The starting design is a nanobody modeled against small ribosomal subunit protein bS16 from Thermotogota. Both the complexes and the binding outcomes described here are computed predictions, not measurements.

Target: MVKIRLTRLGKRKRPFYRVVVIEANKRRDGRYIESIGFYDPINDQNLSKLDTEKALAWLLKGAQPTDTVRDILSKHGVMESFDREKRKREASSHPSPETPEQK

Starting nanobody: QVQLQESGGGLVQAGGSLRLSCAASGSNFSIYLVGWYRQAPGKEREFVATILGGYYIDYADSVKGRFTISRDNAKNTVYLQMNSLKPEDTAVYYCAVVTIGGGYGEEGYDYWGQGTQVTVSS

Structure prediction before any mutation:
């Protein structure tokens, strides 16, 4: 199972995080599949930086965000894009993936 | 693939000054967080200073008032100005970075430099 969760950055008293994609069965040595970006709970507007296209791609592959990550992605418009893309794919009559439009 | 190159280390008399540099190079990267750490022989690596953008700067208590971290965004270079050096500041100094793309590193950092030796003689 693939999850999207926060990992603490640095070793100091001020919290800030990386948003990562990780397998649930992986070791706890901090290894992750991919970084989506950063979340700063104190200054989200100026110091957070998220790759929203990459986050969307992982959500569409079935990655499960934690509740905190879901809230973060929602504030950055990713969950809206995810819901819209899910409805579009569910409405499709084609049984296999095809190039949806332009490359 | 970010490469970090520390420079500016060397031998200096107690009370002297050095400026360390950490130059980051590579393709398609942006630095988010930088830390300076040091390790003396037989001791654990310890925190020295950190800078996140222009907003957050912090220092270990043992170096406050003597060391100053700064960043040149145009050059992808971070500096550690070390004044009033003491023999107990003798160590290998490492820079470490968190990048946007990420990597596999230690202690919440994606990449570590190879270190630069600072030796403070009495």
């Amino acid at each position: 199972m693939v999850k999207i969760r926060l990992t603490r950055l640095g070793k100091r008293k001020r919290p800030f995080y990386r948003v990562v994609v990780i397998e649930a069965n992986k070791r706890r040595d901090g290894r992750y599949i991919e970084s989506i970006g950063f979340y700063d709970p104190i200054n989200d507007q100026n110091l957070s930086k998220l790759d929203t296209e990459k986050a969307l791609a992982w959500l569409l592959k079935g990655a499960q965000p934690t509740d905190t990550v879901r809230d973060i992605l929602s504030k950055h418009g990713v969950m809206e894009s995810f819901d819209r893309e899910k409805r579009k794919r569910e409405a499709s009559s084609h049984p296999s993936p095809e190039t949806p439009e332009q490359k | 693939q970010v490469q970090l190159q520390e420079s500016g280390g060397g031998l200096v008399q107690a009370g002297g000054s050095l400026r360390l540099s950490c130059a980051a190079s590579g393709s398609n990267f942006s630095i988010y967080l930088v830390g300076w750490y040091r390790q003396a022989p037989g001791k654990e690596r310890e925190f020295v200073a950190t800078i996140l953008g222009g907003y957050y700067i912090d220092y270990a208590d043992s170096v406050k008032g003597r060391f100053t971290i700064s960043r040149d965004n145009a050059k992808n270079t971070v500096y550690l100005q070390m004044n009033s050096l003491k023999p107990e500041d003798t160590a290998v100094y490492y820079c470490a970075v968190v990048t946007i793309g990420g990597g596999y590193g230690e202690e919440g950092y994606d990449y570590w430099g190879q270190g630069t030796q600072v030796t403070v003689s009495s």

Numbering runs sequentially along each chain and follows no antibody scheme. Binder Y32, L33, L52, Y56, V98 and I100 gather around a hydrophobic patch formed by the target's L9, F16 and F38. Binder D58 and D110 form salt bridges with target R12 and R18, and CDR3 reaches over to the target's own Y32.

Each mutant is compared with the parent sequence, meaning the best design so far. All mutations are in the binder.

## Mutant 1: D58->N, D110->S

D58 in CDR2 pairs with target R12, and D110 in CDR3 with target R18. The mutant is expected to be a much weaker binder, and the start remains the parent sequence. No reliable complex emerges. Both replacements are neutral, so losing two salt bridges to this basic surface is a likely cause.

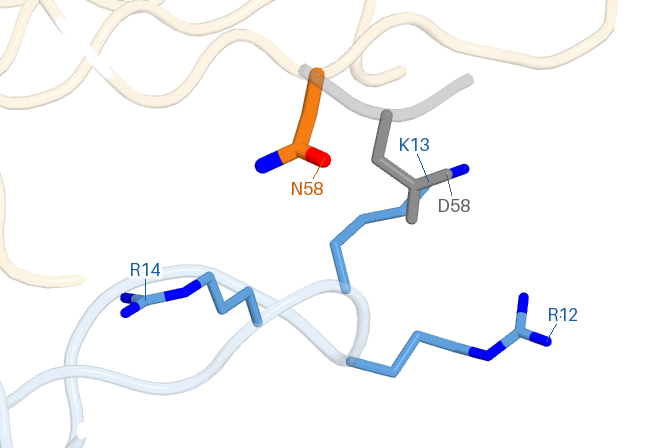
D58->N near target R12, K13 and R14, with the old side chain gray, the new one orange and target residues blue. These views use one predicted model apiece and draw its polar contacts as dashes; a bond that most other predictions lack is treated as absent in the text.

## Mutant 2: Y55->F, G103->S

Y55 in CDR2 rests against target N46 and L47, while the backbone of G103 in CDR3 hydrogen-bonds to target Y32. This pair ranks worse and is dropped. Its placement is uncertain. Phenylalanine lacks the hydroxyl and serine restricts a flexible backbone, and either could matter.

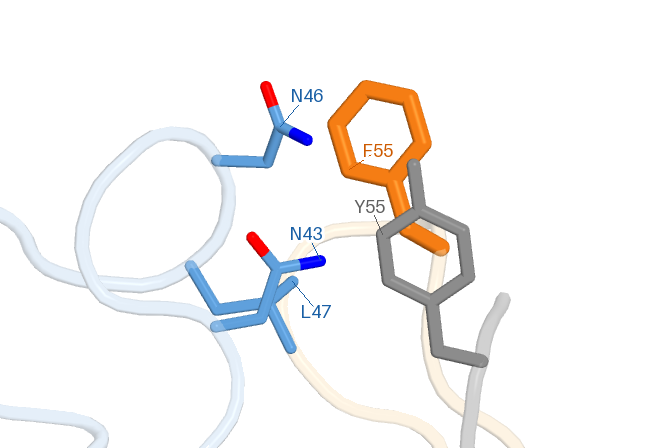
Y55->F beside target N43, N46 and L47.

## Mutant 3: Y55->W, Y104->W

Y55 again starts against target N46 and L47. Y104 in CDR3 lies on target R31 and hydrogen-bonds to the backbone of target Y32. The prediction is for a weaker binder, so neither mutation is kept. The model finds no dependable arrangement, perhaps because tryptophan is bulkier and cannot reproduce tyrosine's hydrogen-bond geometry.

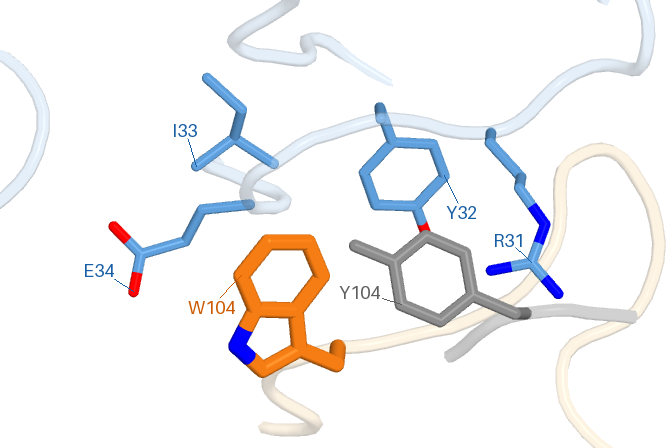
Y104->W overlaid on the earlier design's pose, with target R31, Y32, I33 and E34.

## Mutant 4: Y32->H, V98->I

Binder Y32 in CDR1 covers target F16 and F38 and hydrogen-bonds to the backbone of target L47. V98 in CDR3 contacts target L9 and F38. The mutant ranks worse, leaving the parent sequence unchanged. Its contacts cannot be read reliably. The shorter, more polar histidine may fail to span the aromatic patch and reach that backbone, though isoleucine could also contribute.

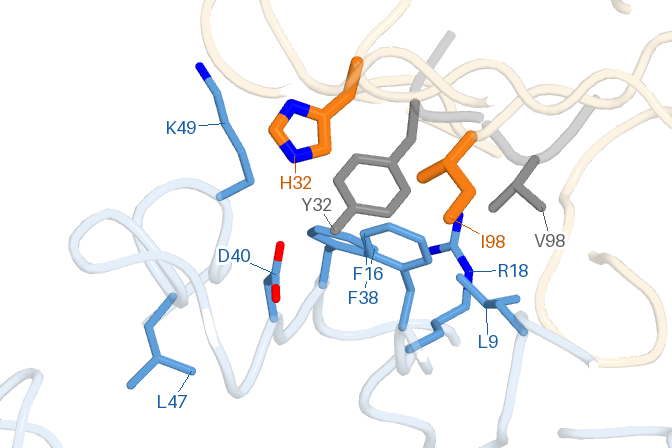
Y32->H and V98->I among target L9, F16, F38 and L47.

## Mutant 5: L33->Y, V98->D

L33 in CDR1 leans on target F16, and V98 on target L9 and F38. A much weaker binder is expected, and both mutations are discarded. The binder has no well-defined position. Burying aspartate against hydrophobic side chains is probably costly, and tyrosine may crowd F16.

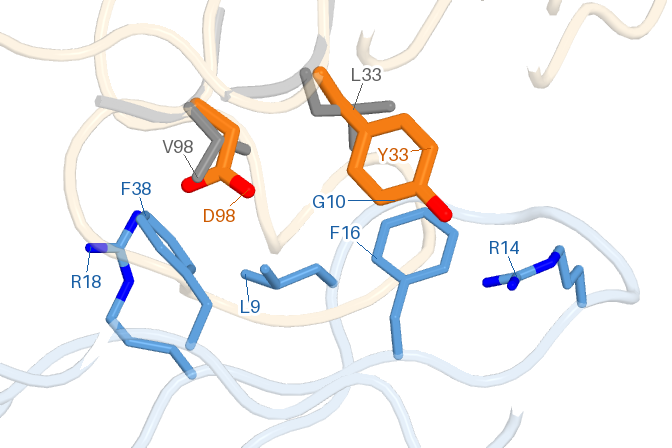
L33->Y and V98->D overlaid on the earlier design's pose, with target L9, F16 and F38.

## Mutant 6: L52->R, V98->L

L52 in CDR2 touches target F16, while V98 sits on target L9 and F38. This mutant is expected to be a much stronger binder and becomes the parent sequence.

The binder shifts on the target. R52 keeps the F16 contact and adds a salt bridge to target D40, despite lying near the positive target R14. L98 now meets target F16 and F38, and binder I100 gains target G37. Arginine plausibly suits a site with an acid beside an aromatic ring, and leucine may fit the two rings better, but their shares of the gain cannot be separated.

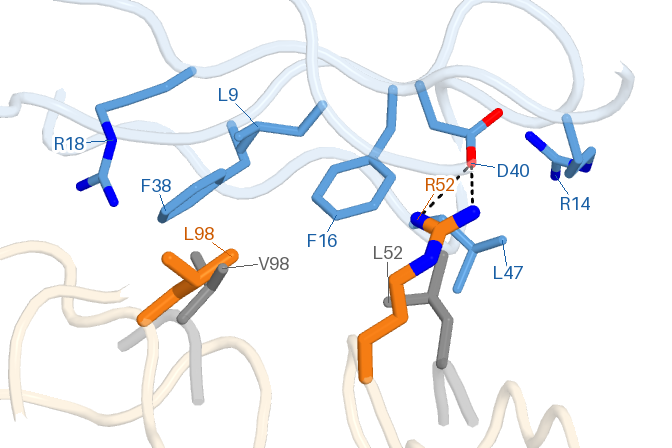
L52->R and V98->L with target R14, F16, F38 and D40.

## Mutant 7: L33->N, R52->K

L33 and R52 both contact target F16, and R52 also pairs with target D40. The result ranks far worse and is not kept. No trustworthy complex is obtained. Lysine retains the charge but lacks arginine's flat, multiply hydrogen-bonding tip, while asparagine removes hydrophobic cover from F16. Either may be responsible.

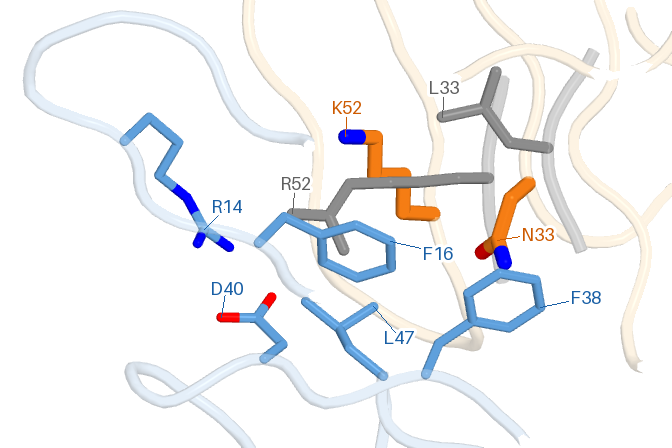
R52->K and L33->N around target R14, F16 and D40.

## Mutant 8: R52->Q, I100->Q

R52 links target F16 and D40, and I100 in CDR3 lies across target G37, F38 and K49. With two glutamines, the design is expected to be a much weaker binder, so the parent sequence stands. Docking is uncertain, likely because a salt bridge and a hydrophobic contact are given up together.

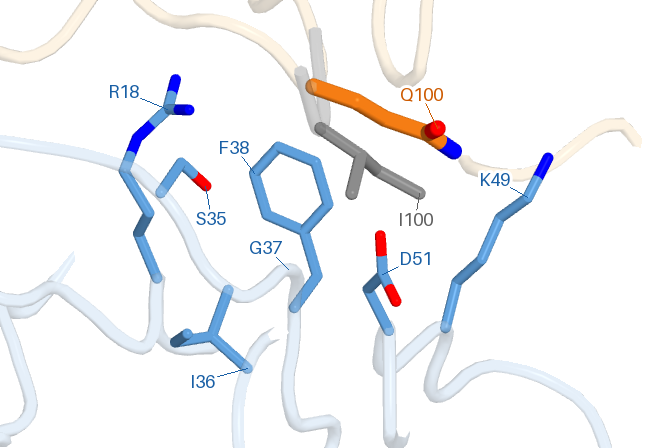
I100->Q next to target G37, F38 and K49.

## Mutant 9: L33->I, T99->L

L33 contacts target F16, while T99 in CDR3 only grazes target R18, S35 and F38. The mutant ranks far worse and is set aside.

I33 still meets F16, and the L99 backbone hydrogen-bonds to R18. Binder R52 gains target L47, and the backbones of binder I100 and G105 bond to target S35 and Y32, respectively. Packing is lost between I100 and target G37, and between binder Y104 and target Y32. These mixed changes do not explain so large a drop.

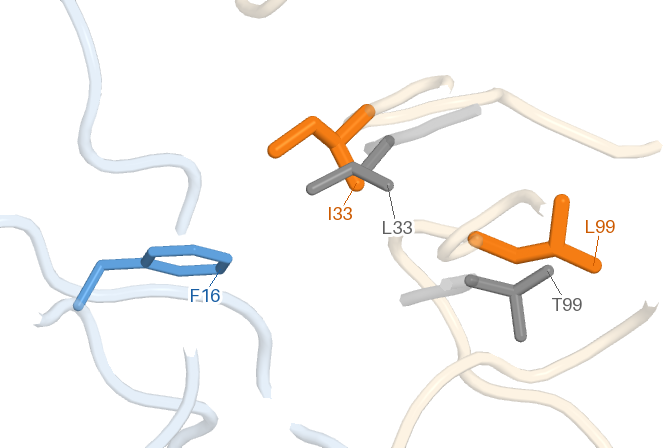
T99->L and L33->I, with target F16.

## Mutant 10: G108->D, D110->N

In CDR3, the G108 backbone hydrogen-bonds to target R18, and D110 forms a salt bridge with the same arginine. The model predicts a much weaker binder, and the parent sequence is retained.

D108 only brushes target L9 and R18, and N110 scarcely reaches R18. Binder I100 and Y104 also lose their packing against target G37 and Y32. Moving the negative charge two positions apparently fails to replace the original grip on R18.

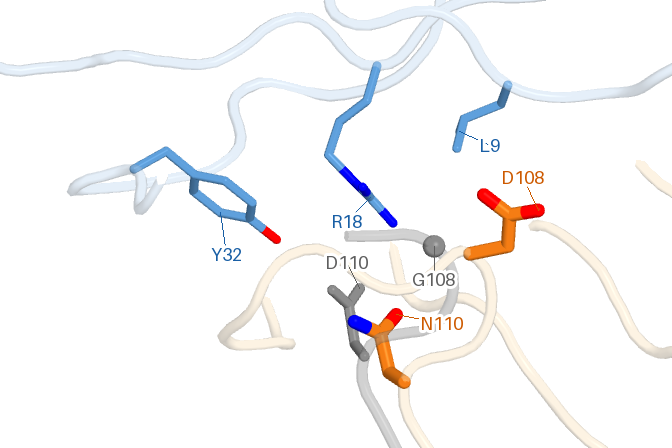
G108->D and D110->N near target L9, R18 and Y32.

## Mutant 11: N28->T, Y56->L

N28 in CDR1 has no consistent target contact, and Y56 in CDR2 now rests on target L47. This mutant ranks better, and both mutations enter the parent sequence.

T28 likewise makes no lasting contact, while L56 stays on L47. The binder I100 backbone gains a hydrogen bond to target S35, and binder Y104 loses its packing on target Y32. The smaller leucine may fit L47 more comfortably, but an indirect effect of T28 remains possible.

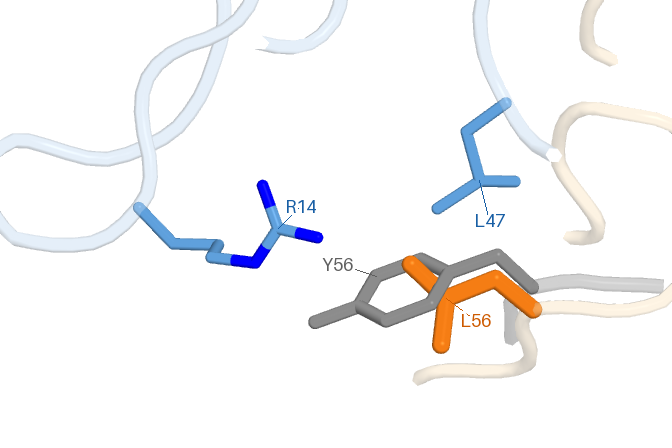
Y56->L with target R14 and L47.

## Mutant 12: L98->M, I100->R

L98 covers target F16 and F38. I100 contacts target G37, F38 and K49, with its backbone bonded to target S35. The pair ranks far worse and goes no further. The complex is poorly defined. Arginine would bring positive charge close to K49, and flexible methionine may fit the rings less snugly.

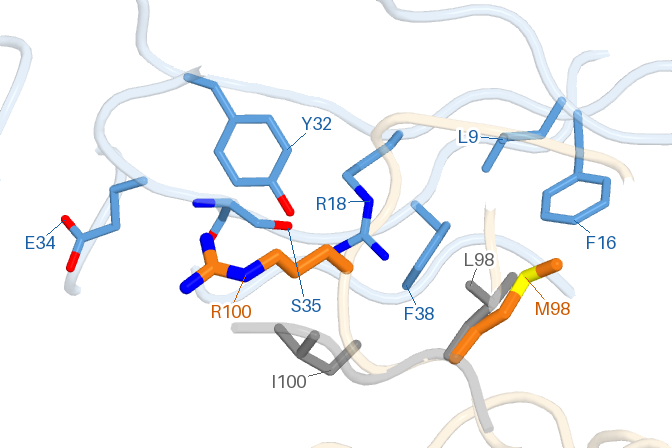
I100->R and L98->M overlaid on the earlier design's pose, with target F16, R18, S35 and F38.

## Mutant 13: Y32->D, L98->N

Binder Y32 now touches target F16, F38, L47 and K49 and retains its bond to the L47 backbone. L98 shares the two phenylalanines. The mutant is expected to be a far weaker binder and is rejected. It cannot be placed with confidence, probably because short polar side chains leave the hydrophobic patch poorly covered.

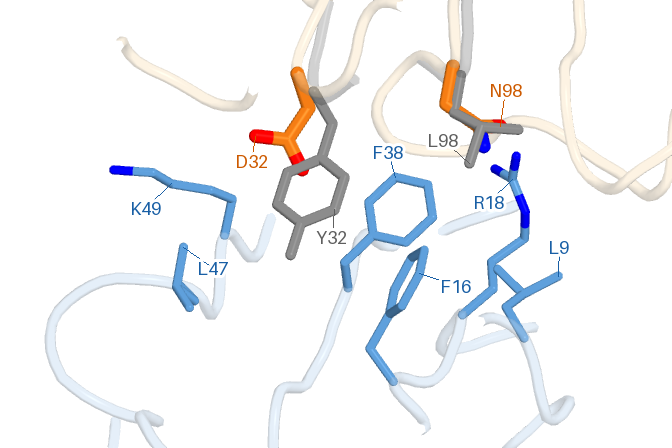
Y32->D and L98->N overlaid on the earlier design's pose, with target F16, F38, L47 and K49.

## Mutant 14: R52->I, I100->R

R52 pairs with target D40 beside F16, and I100 spans target G37, F38 and K49. The ranking is much worse, so the parent sequence stays. No reliable binding mode appears. Isoleucine cannot form the D40 salt bridge, and arginine at 100 may be repelled by K49.

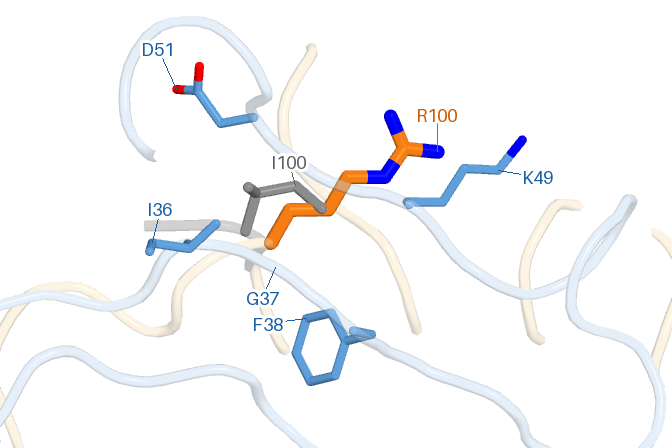
I100->R overlaid on the earlier design's pose, with target G37, F38, K49 and D51.

## Mutant 15: Y32->F, I100->Y

Binder Y32 reaches from target F16 and F38 to L47 and K49, hydrogen-bonding to the L47 backbone. I100 lies on target G37, F38 and K49. A much weaker binder is predicted, and neither mutation is carried forward.

F32 keeps the two phenylalanines but loses L47, K49 and the hydrogen bond. Y100 keeps F38, K49 and the backbone bond to target S35, but loses G37. The missing hydroxyl at 32 and the different shape at 100 are both plausible causes.

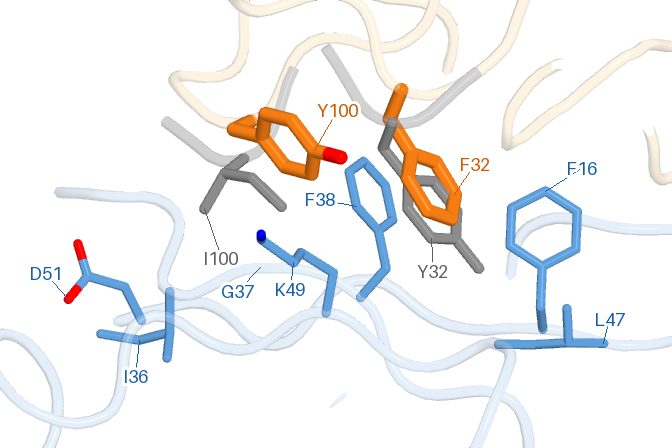
I100->Y and Y32->F among target F16, G37, F38, L47 and K49.

## Mutant 16: R52->L, L56->Y

R52 contacts target F16 and D40, and L56 contacts target L47. Both mutations restore starting residues. The mutant ranks far worse and does not replace the parent sequence.

L52 settles on L47, Y56 moves to target R14, and binder Y32 loses its packing on L47. The lost D40 salt bridge likely contributes. L98 is still present, which suggests that it does not deliver the earlier gain alone.

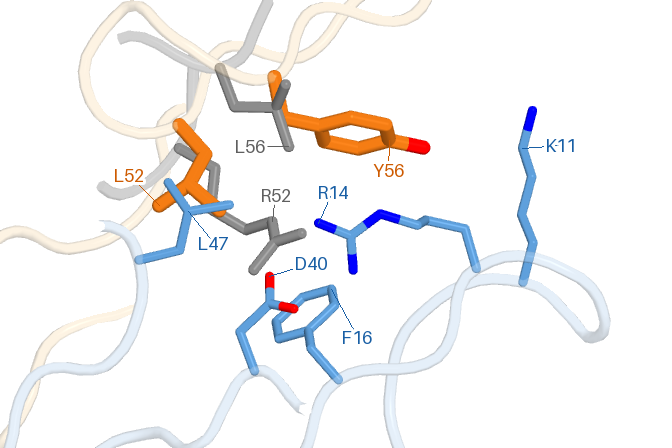
R52->L and L56->Y with target R14, F16, D40 and L47.

## What the target favors

The best design is mutant 11, which carries N28->T, L52->R, Y56->L and V98->L. It ranks far better than the start, and its interface is modeled with confidence.

Final nanobody: QVQLQESGGGLVQAGGSLRLSCAASGSTFSIYLVGWYRQAPGKEREFVATIRGGYLIDYADSVKGRFTISRDNAKNTVYLQMNSLKPEDTAVYYCAVLTIGGGYGEEGYDYWGQGTQVTVSS

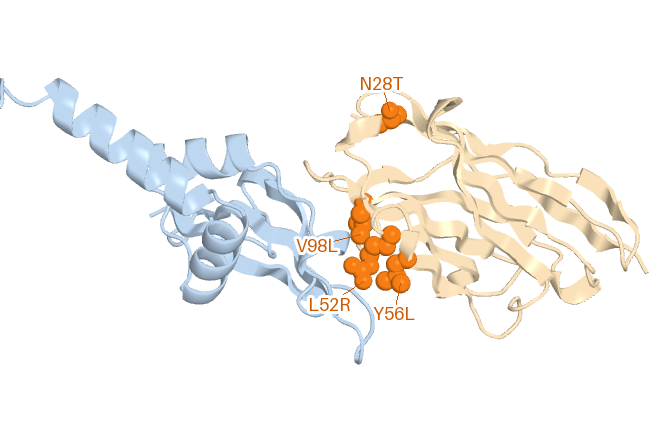
The whole final complex, with the target pale blue, the binder pale orange and side chains that differ from the start as orange spheres.

The predictions favor hydrophobic cover over target F16 and F38, supplied by binder Y32, L98 and I100. Tyrosine suits position 32 because it can also hydrogen-bond to the target L47 backbone. Binder Y55 and L56 extend the cover to L47, with Y55 also hydrogen-bonding to target N43.

Around this core, the models favor complementary charges: binder R52 with target D40, D110 with target R18, and D58 with a basic residue, K11 in the final complex. CDR3 adds hydrogen bonds from the T99 and I100 backbones to target R18 and S35, and from Y104 to the target Y32 backbone.

The predictions argue against neutralizing those charges, putting short polar residues on the aromatic patch, or placing arginine near target K49. Even conservative swaps such as R52->K and Y32->F appear in much worse mutants. Since every mutant changes two positions, these preferences for individual residues remain inferences.